The target was a thioredoxin-like fold domain-containing protein from Betaproteobacteria, possibly a single domain of a larger chain. Its site was a surface made mostly of loops with some flanking helix, and the binder was an 86-residue helical minibinder.

Target sequence: MALDASVMRAQAKPMVVLYSQAECSWCEEARHYLVPMSTAPASRDHALFRQVNIDSEVTLTDFGGVRTTHRAFARARKVRLTPTVVLYDADGKQLGEAIVGMRLPDFYGQYIINAIEAARSTLKPH

Starting binder: SAQDRRDFEDLAETLRRGALVQGRMLQGLARQQGEEAALRELRAWARPMRPQFLDVAGEYGVSPEEAERVFQAHLEEGIEELRRAQ

The predicted pose of the binder on its target:
């Protein structure tokens, strides 16, 4: 997250975080939309895409450079329901509303694309 | 504990905001296909959320009865939001 923060500031990009956990079928469905966005030319350069596994003790470095775990990172941000998508700025500040749950495949992807563009507008003062 | 109560309130607020977002998202479906179709989708969204909410509320010492009451109240707020733009 900390190395990502310097890229995010330099390029005015939000980070899209998918909060997931094991044994979560709707989390897998959400990934089916987010993974293509992270690689597609129309969206891959508009945001950084990362996944946090809310029950994992695997280490990560947060936006401030502090080492923590996936579980602790999610808990500090009050994310206990999955799938949840949250957009962040380089300081780890939430941009817009959390997108909790998944049910509407036809609208889910477009809603996230719109959230990315709204976040980018917030981050580009010019 | 006081911390557990704050943690439950944070969980409940997350659910409330999530339900409002879903209600707003479904306003378009309600206009296209009718309110009944949109309500069906909102309840289908709620179905996998309920067991997660109750389990985590239980970790914070909240009774199943209180957790259920709060869950249903917030789902109803989402329903009201869905109907607001009609």
């Amino acid at each position: 997250m900390a190395l990502d923060a310097s890229v995010m500031r330099a390029q005015a990009k939000p980070m899209v975080v998918l909060y997931s956990q094991a044994e979560c079928s709707w989390c897998e469905e959400a990934r089916h939309y987010l993974v293509p966005m992270s690689t597609a030319p129309a969206s891959r350069d508009h945001a950084l895409f990362r996944q946090v596994n809310i029950d994992s003790e695997v280490t990560l470095t947060d936006f401030g450079g502090v080492r923590t775990t996936h579980r602790a990172f999610a808990r500090a941000r009050k994310v206990r329901l999955t799938p949840t998508v949250v957009l962040y700025d380089a300081d780890g500040k939430q941009l817009g509303e959390a997108i909790v749950g998944m049910r509407l495949p036809d609208f889910y992807g477009q809603y996230i694309i719109n959230a990315i563009e709204a976040a980018r507008s917030t981050l580009k003062p010019h | 504990s006081a911390q557990d109560r704050r943690d439950f309130e944070d969980l409940a607020e997350t659910l409330r905001r999530g339900a409002l977002v879903q209600g707003r998202m479904l306003q378009g479906l309600a206009r296209q296909q009718g309110e009944e179709a949109a309500l069906r989708e909102l309840r289908a969204w709620a179905r996998p959320m309920r067991p997660q909410f109750l389990d985590v509320a239980g970790e914070y010492g909240v009774s199943p009865e209180e957790a259920e009451r709060v869950f249903q109240a917030h789902l109803e707020e989402g329903i009201e939001e869905l109907r607001r733009a009609q």

In the starting model, the binder's first two helices lay across target Trp26, the stretch from Lys78 to Thr82, and the region from Glu97 to Tyr111. All structures and changes in binding described here were computed, and none was measured. Each trial made replacements in the running best and was compared with it.

## Trial 1: positions 41 and 56

The binder's glutamate 41 went to alanine and valine 56 to phenylalanine. Glu41 had formed a salt bridge with target Arg103 and touched Leu104, while Val56 had rested on target Arg80. The pair ranked lower and was dropped. Ala41 kept only the Leu104 contact. Phe56 still met Arg80, but binder Glu59 lost its salt bridge to that arginine, so weaker charge pairing may have been the cost.

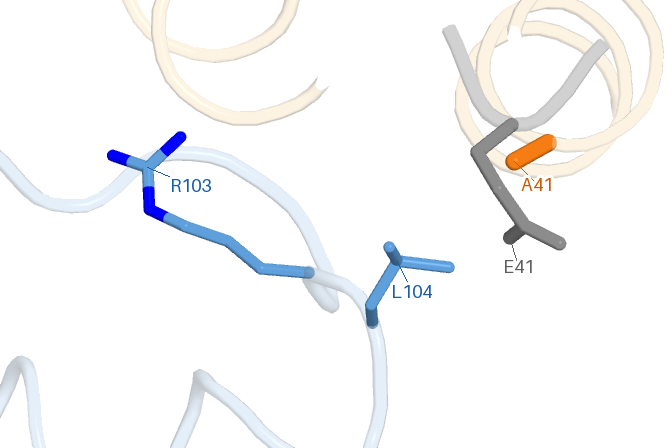
Glutamate 41 to alanine beside target Arg103 and Leu104, with the old side chain gray, the new one orange and target residues blue. These views use one predicted model apiece and draw its polar contacts as dashes; the description keeps to bonds found in a majority of the models.

## Trial 2: position 33

Glutamine 33, which had no steady target contact, was changed to arginine. The ranking stayed about level, and the running best stood. Arg33 found no lasting partner either, which probably explained the indifference.

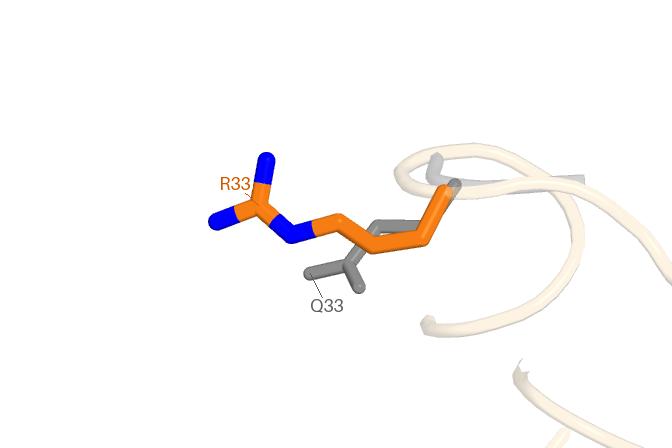
Glutamine 33 to arginine, with no target residue near enough to draw.

## Trial 3: positions 49 and 56

Methionine 49 went to leucine and valine 56 to methionine; they had touched target Gly101 and Arg80, respectively. This was expected to reduce affinity and was not kept. Both new residues retained those partners, but binder Gln22 lost its hydrogen bond to the backbone of target Val100. Both larger residues at 56 had now fared badly, hinting at limited room, though neither was tested alone.

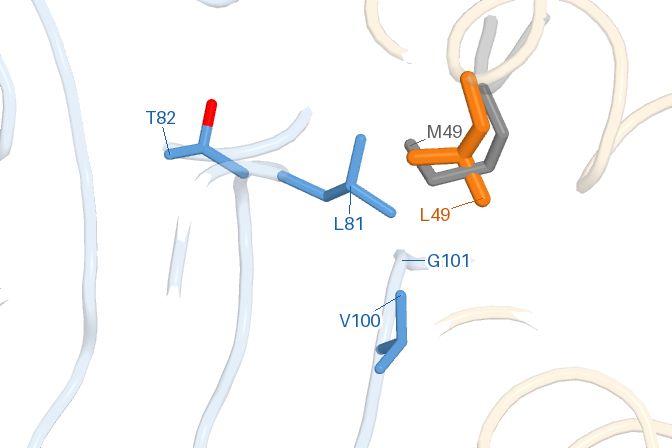
Methionine 49 to leucine near target Leu81, Thr82, Val100 and Gly101.

## Trial 4: positions 29 and 48

Leucine 29, without a steady partner, went to glutamate, and proline 48, lying against target Trp26, went to tyrosine. The design ranked higher and became the running best. Glu29 reached target Leu104 and Phe107. Tyr48 kept Trp26, added target Pro83 and hydrogen-bonded to the Thr82 backbone. Tyrosine offers both a broad ring and a hydroxyl, which plausibly suited this spot, but either replacement could have supplied the gain.

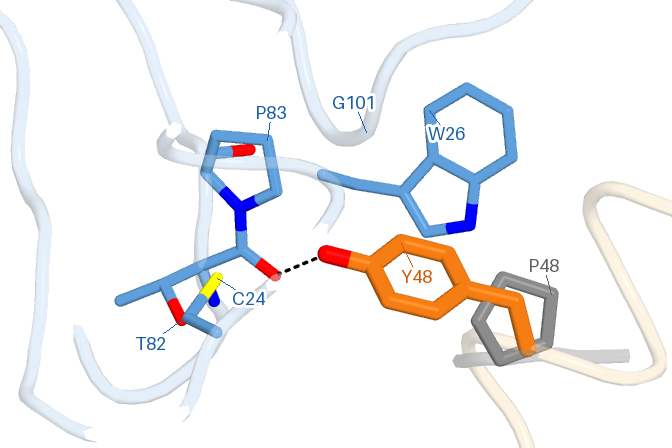
Proline 48 to tyrosine near target Trp26, Thr82 and Pro83.

## Trial 5: positions 18 and 48

This trial took glycine 18 to isoleucine and tyrosine 48 to glutamate. Gly18 had only grazed target Val100, whereas Tyr48 had engaged target Trp26, Pro83 and Thr82. The pair was expected to reduce affinity greatly and was discarded. Ile18 leaned on Val100, and Glu48 retained only Trp26. Losing the ring, or pushing a branched side chain into a close approach, might each have hurt.

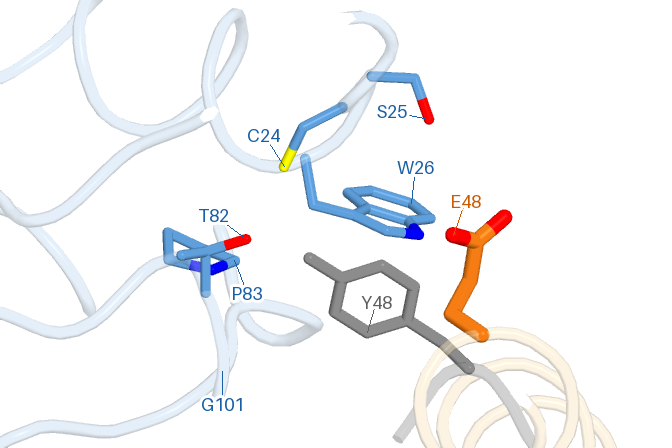
Tyrosine 48 to glutamate near target Trp26, Thr82 and Pro83.

## Trial 6: positions 18 and 45

Glycine 18, at the edge of target Val100, went to tyrosine, and tryptophan 45 went to arginine. Trp45 had hydrogen-bonded to the Val100 backbone and covered target Gly101 and Arg103. The result ranked lower and was set aside. Tyr18 touched Val100 and Gly101, while Arg45 met target Trp26 and Leu104 and bonded to the Met102 and Arg103 backbone. Binder Val21 left target Glu97 and Tyr111, suggesting that the new contacts displaced existing ones.

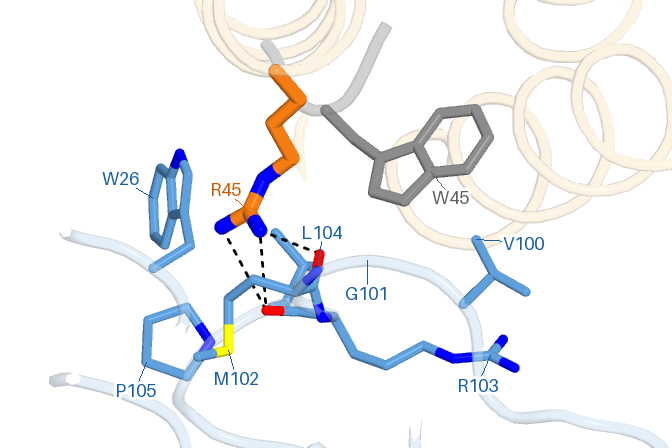
Tryptophan 45 to arginine beside target Trp26 and the Val100 to Pro105 loop.

## Trial 7: positions 18 and 49

The replacements were glycine 18 to phenylalanine and methionine 49 to histidine. Gly18 had skimmed target Val100, and Met49 by now lay on target Leu81. This design ranked far lower and was dropped. Phe18 spread over target Ala98, Ile99 and Val100, and His49 touched Gly101 instead of Leu81. Binder Gln22 lost its backbone hydrogen bonds, perhaps because the rings crowded that loop.

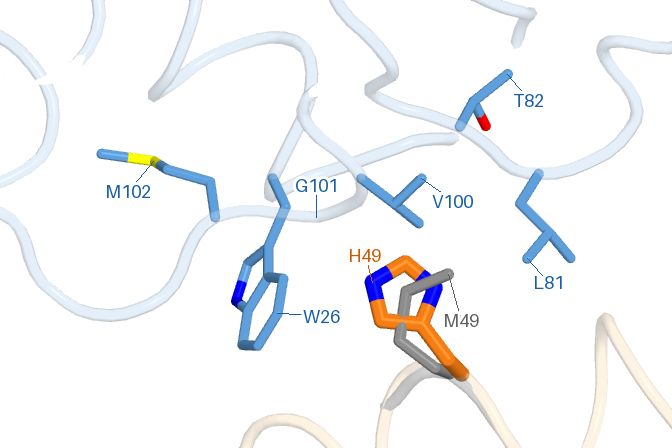
Methionine 49 to histidine near target Leu81, Val100 and Gly101.

## Trial 8: positions 33 and 44

Glutamine 33 to arginine was paired with alanine 44 to glutamate. Gln33 had no steady partner, and Ala44 only brushed target Arg103. Predicted affinity was essentially unchanged, so neither was adopted. Arg33 remained unengaged, and Glu44 lay against Arg103 without forming a salt bridge.

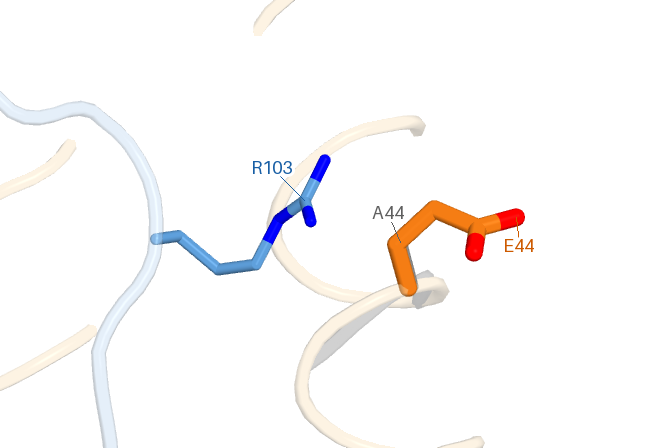
Alanine 44 to glutamate beside target Arg103.

## Trial 9: position 44

Alanine 44, on the fringe of target Arg103, went to glutamate alone. It ranked about the same, leaving the running best in place. Glu44 again touched Arg103 without a salt bridge. Merely putting opposite charges near each other apparently earned little.

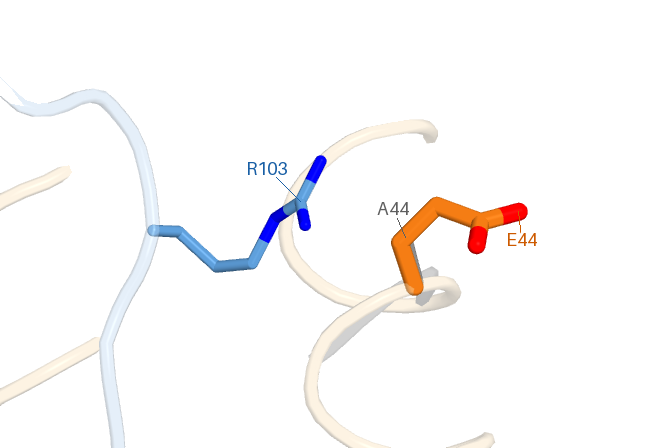
Alanine 44 to glutamate as a lone replacement, next to target Arg103.

## Trial 10: positions 15 and 41

Leucine 15, scarcely touching target Leu81, went to phenylalanine. Glutamate 41, which paired with target Arg103 and touched Leu104, went to glutamine. The ranking hardly moved, and the pair was not kept. Phe15 settled on Leu81, while Gln41 largely disengaged. Either the effects offset each other or the salt bridge mattered little, so its loss alone need not have explained trial 1.

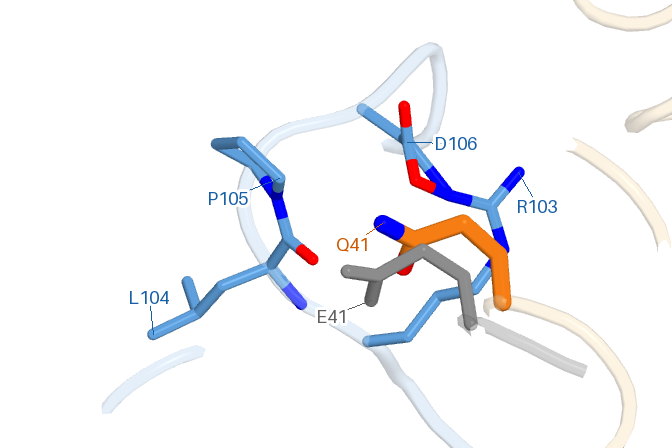
Glutamate 41 to glutamine near target Arg103 and Leu104.

## Trial 11: positions 18 and 59

Glycine 18, just within reach of target Val100, went to serine, and glutamate 59, salt-bridged to target Arg80, went to tyrosine. A large reduction in affinity was expected, and the running best stood. Ser18 touched Val100, but Tyr59 had no steady contact. The missing charge pair was a plausible cause. Every design replacing Gly18 had also ranked lower, although always with a second replacement present.

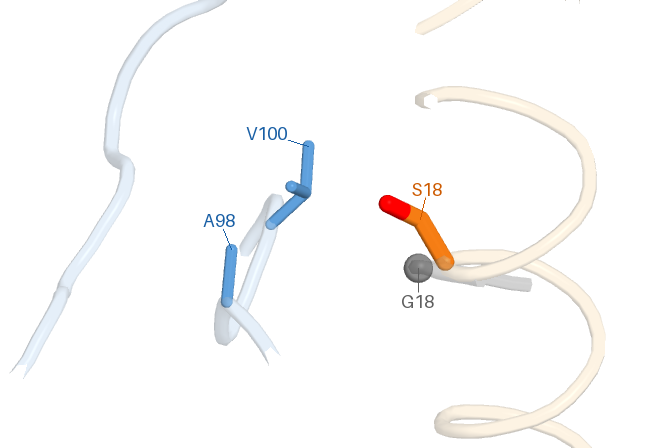
Glycine 18 to serine beside target Ala98 and Val100.

## Trial 12: positions 25 and 33

Methionine 25 went to alanine and glutamine 33 to arginine. Met25 had lain against target Phe107, Tyr108 and Tyr111, while Gln33 was unengaged. The pair was expected to enhance affinity and was carried forward. Ala25 touched target Met102, Leu104 and Tyr111, and Arg33 now formed a salt bridge with target Asp106. Binder Gln22 moved its hydrogen bonding to the target Arg103 backbone. Since Arg33 had made no difference earlier, the smaller residue at 25 may have let the helix settle where the arginine could reach.

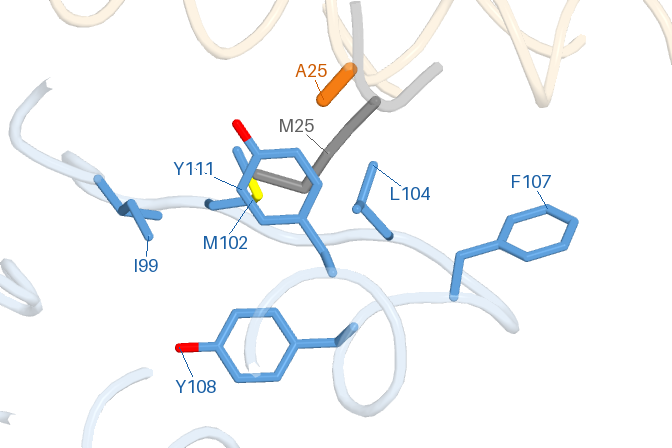
Methionine 25 to alanine among target Met102, Leu104, Phe107, Tyr108 and Tyr111.

## Trial 13: positions 49 and 53

Methionine 49 went to glutamate and phenylalanine 53 to glutamine. Met49 had rested on target Leu81, which Phe53 only just reached. The design ranked far lower and was discarded. The complex could not be modelled with confidence, so no new contacts could be assigned. Polar replacements may have spoiled a hydrophobic patch or the binder's own packing.

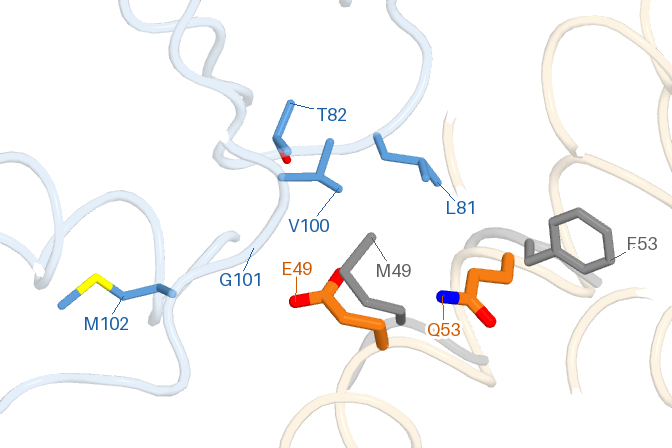
Methionine 49 to glutamate and phenylalanine 53 to glutamine, near target Leu81, Thr82 and Val100.

## Trial 14: position 32

Glutamine 32, by now touching target Phe107, was changed to leucine. This single replacement was expected to enhance affinity greatly and gave the new running best. Leu32 lay against both Phe107 and target Asp106. Binder Glu29 also gained contact with both and hydrogen-bonded to the Asp106 backbone. A nonpolar side chain probably covered the aromatic ring better than an amide had, helping to seat this end of the helix.

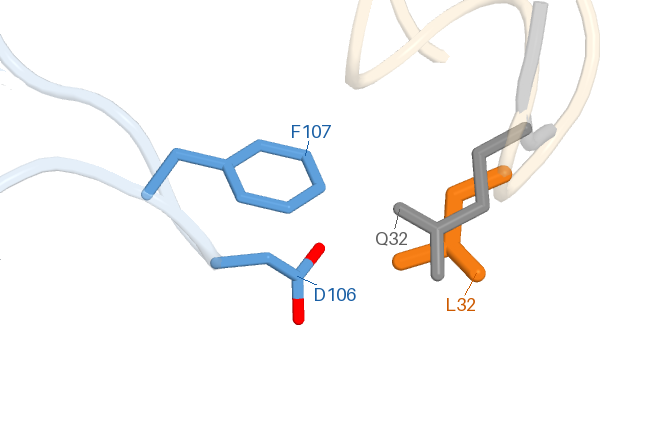
Glutamine 32 to leucine beside target Asp106 and Phe107.

## Trial 15: positions 29 and 48

Glutamate 29 went back to leucine and tyrosine 48 back to proline. Glu29 had spanned target Pro105 to Phe107 and bonded to the Asp106 backbone, despite the nearby like charge. Tyr48 by now hydrogen-bonded to the backbone of target Ser25 and Trp26 and lay on Trp26. The reversal ranked far lower and was dropped. Leu29 had no steady contact, and Pro48 merely touched Trp26. This supported the value of the trial 4 pair without separating its members.

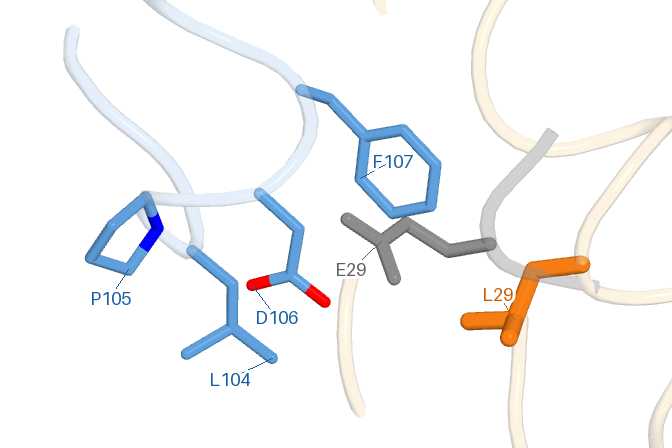
Glutamate 29 to leucine beside target Leu104, Pro105, Asp106 and Phe107.

## Trial 16: positions 22 and 25

Glutamine 22 went to phenylalanine and alanine 25 to methionine. Gln22 had touched target Met102 and bonded to the Arg103 backbone, and Ala25 had met target Leu104 and Tyr111. These were expected to reduce affinity sharply and were not kept. Phe22 touched Arg103 without the hydrogen bond, and Met25 lay on target Phe107 and Tyr111. Binder Glu29 lost target Pro105 and Asp106, as though the added bulk had shifted the helix.

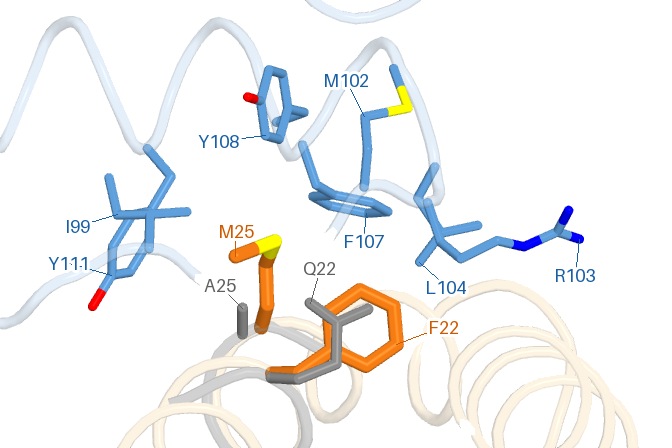
Alanine 25 to methionine and glutamine 22 to phenylalanine, near target Met102, Arg103, Phe107 and Tyr111.

## Trial 17: positions 29 and 44

Glutamate 29, engaged with target Pro105, Asp106 and Phe107, went to leucine, and alanine 44, now against target Trp26, went to glutamate. The design ranked lower and was set aside. Both new residues made only marginal contact, and binder Trp45 left Trp26. The lost backbone hydrogen bond at 29 was a likely factor, but Glu44's earlier neutrality might not have held in this changed interface.

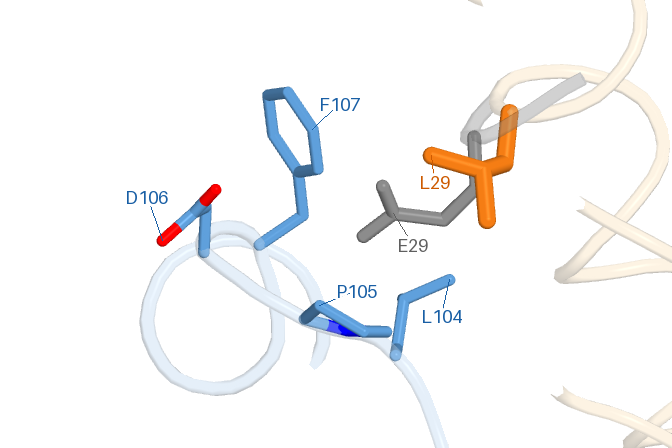
Glutamate 29 to leucine near target Pro105, Asp106 and Phe107.

## Trial 18: positions 11 and 60

Leucine 11, resting on target Leu81, went to lysine, and tyrosine 60, hydrogen-bonded to target Arg80, went to phenylalanine. Affinity was expected to be much reduced, so the running best stood. Lys11 left Leu81 for target Lys78 and Arg80, bonding to the Lys78 backbone, while Phe60 hardly reached Arg80. Placing a positive charge among basic residues and removing the hydroxyl could both have hurt.

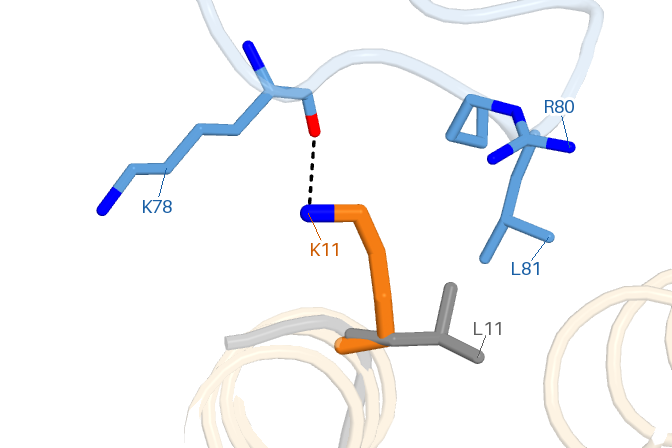
Leucine 11 to lysine near target Lys78, Arg80 and Leu81.

## Trial 19: positions 22 and 29

Glutamine 22 went to tryptophan and glutamate 29 to threonine. They had hydrogen-bonded to the backbone of target Arg103 and Asp106, respectively. The pair ranked far lower and was discarded. Trp22 touched target Ile99, Leu104 and Tyr108 and bonded to the Val100 backbone, but Thr29 only grazed target Phe107. Binder Leu32 lost Asp106 and Phe107, suggesting that the tryptophan's new contacts could not make up for a loosened helix end.

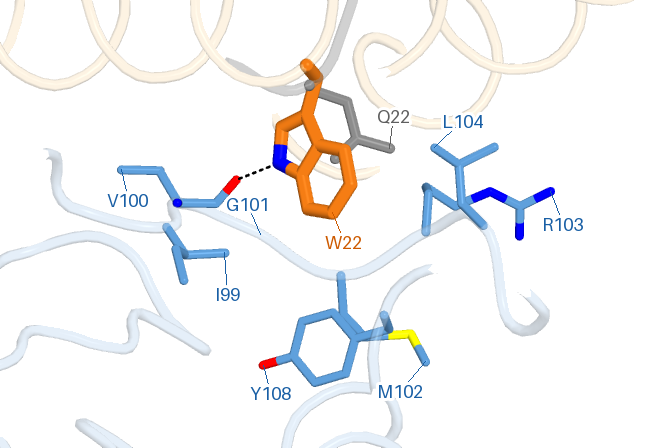
Glutamine 22 to tryptophan near target Ile99, Val100, Arg103, Leu104 and Tyr108.

## The overall best design

The design from trial 14 was the overall best and ranked far higher than the start, with a confidently predicted interface. It carried methionine 25 to alanine, leucine 29 to glutamate, glutamine 32 to leucine, glutamine 33 to arginine and proline 48 to tyrosine.

Final binder: SAQDRRDFEDLAETLRRGALVQGRALQGEARLRGEEAALRELRAWARYMRPQFLDVAGEYGVSPEEAERVFQAHLEEGIEELRRAQ

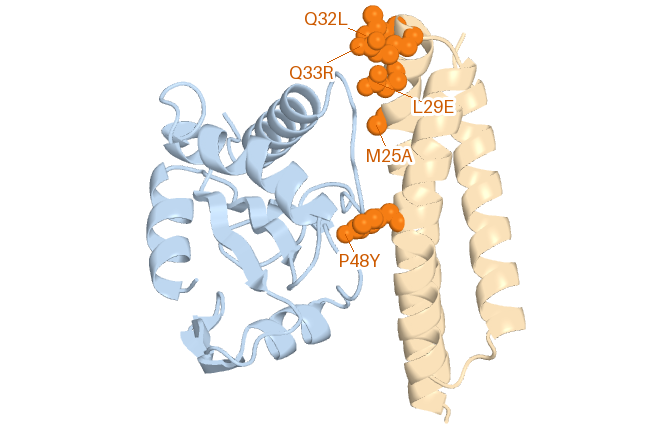
The whole final complex, with the target pale blue, the binder pale orange and side chains that differ from the start as orange spheres.

## What this target wanted from a binder

The predictions favored a close fit of the binder's first helix along the target loop from Met102 to Phe107. The clearest evidence was for hydrophobic Leu32 against target Phe107, the only gain traced to a single replacement. Around it, the favored binder had a small Ala25, Gln22 and Glu29 as hydrogen-bond partners for the target backbone, and Arg33 paired with target Asp106.

On the second helix, they favored aromatic Trp45 and Tyr48 at target Trp26. Binder Leu11 and Met49 gave nonpolar cover to target Leu81, while acidic Glu59 and the Tyr60 hydroxyl held target Arg80.

They disfavored designs with any tested side chain in place of binder Gly18, more bulk at 22, 25 or 56, polar residues at 49 and 53, or a positive charge at 11. These warnings all came from paired replacements, so they applied most firmly to the combinations tried. New contacts often failed to raise the ranking when existing backbone hydrogen bonds or packing were lost along the way.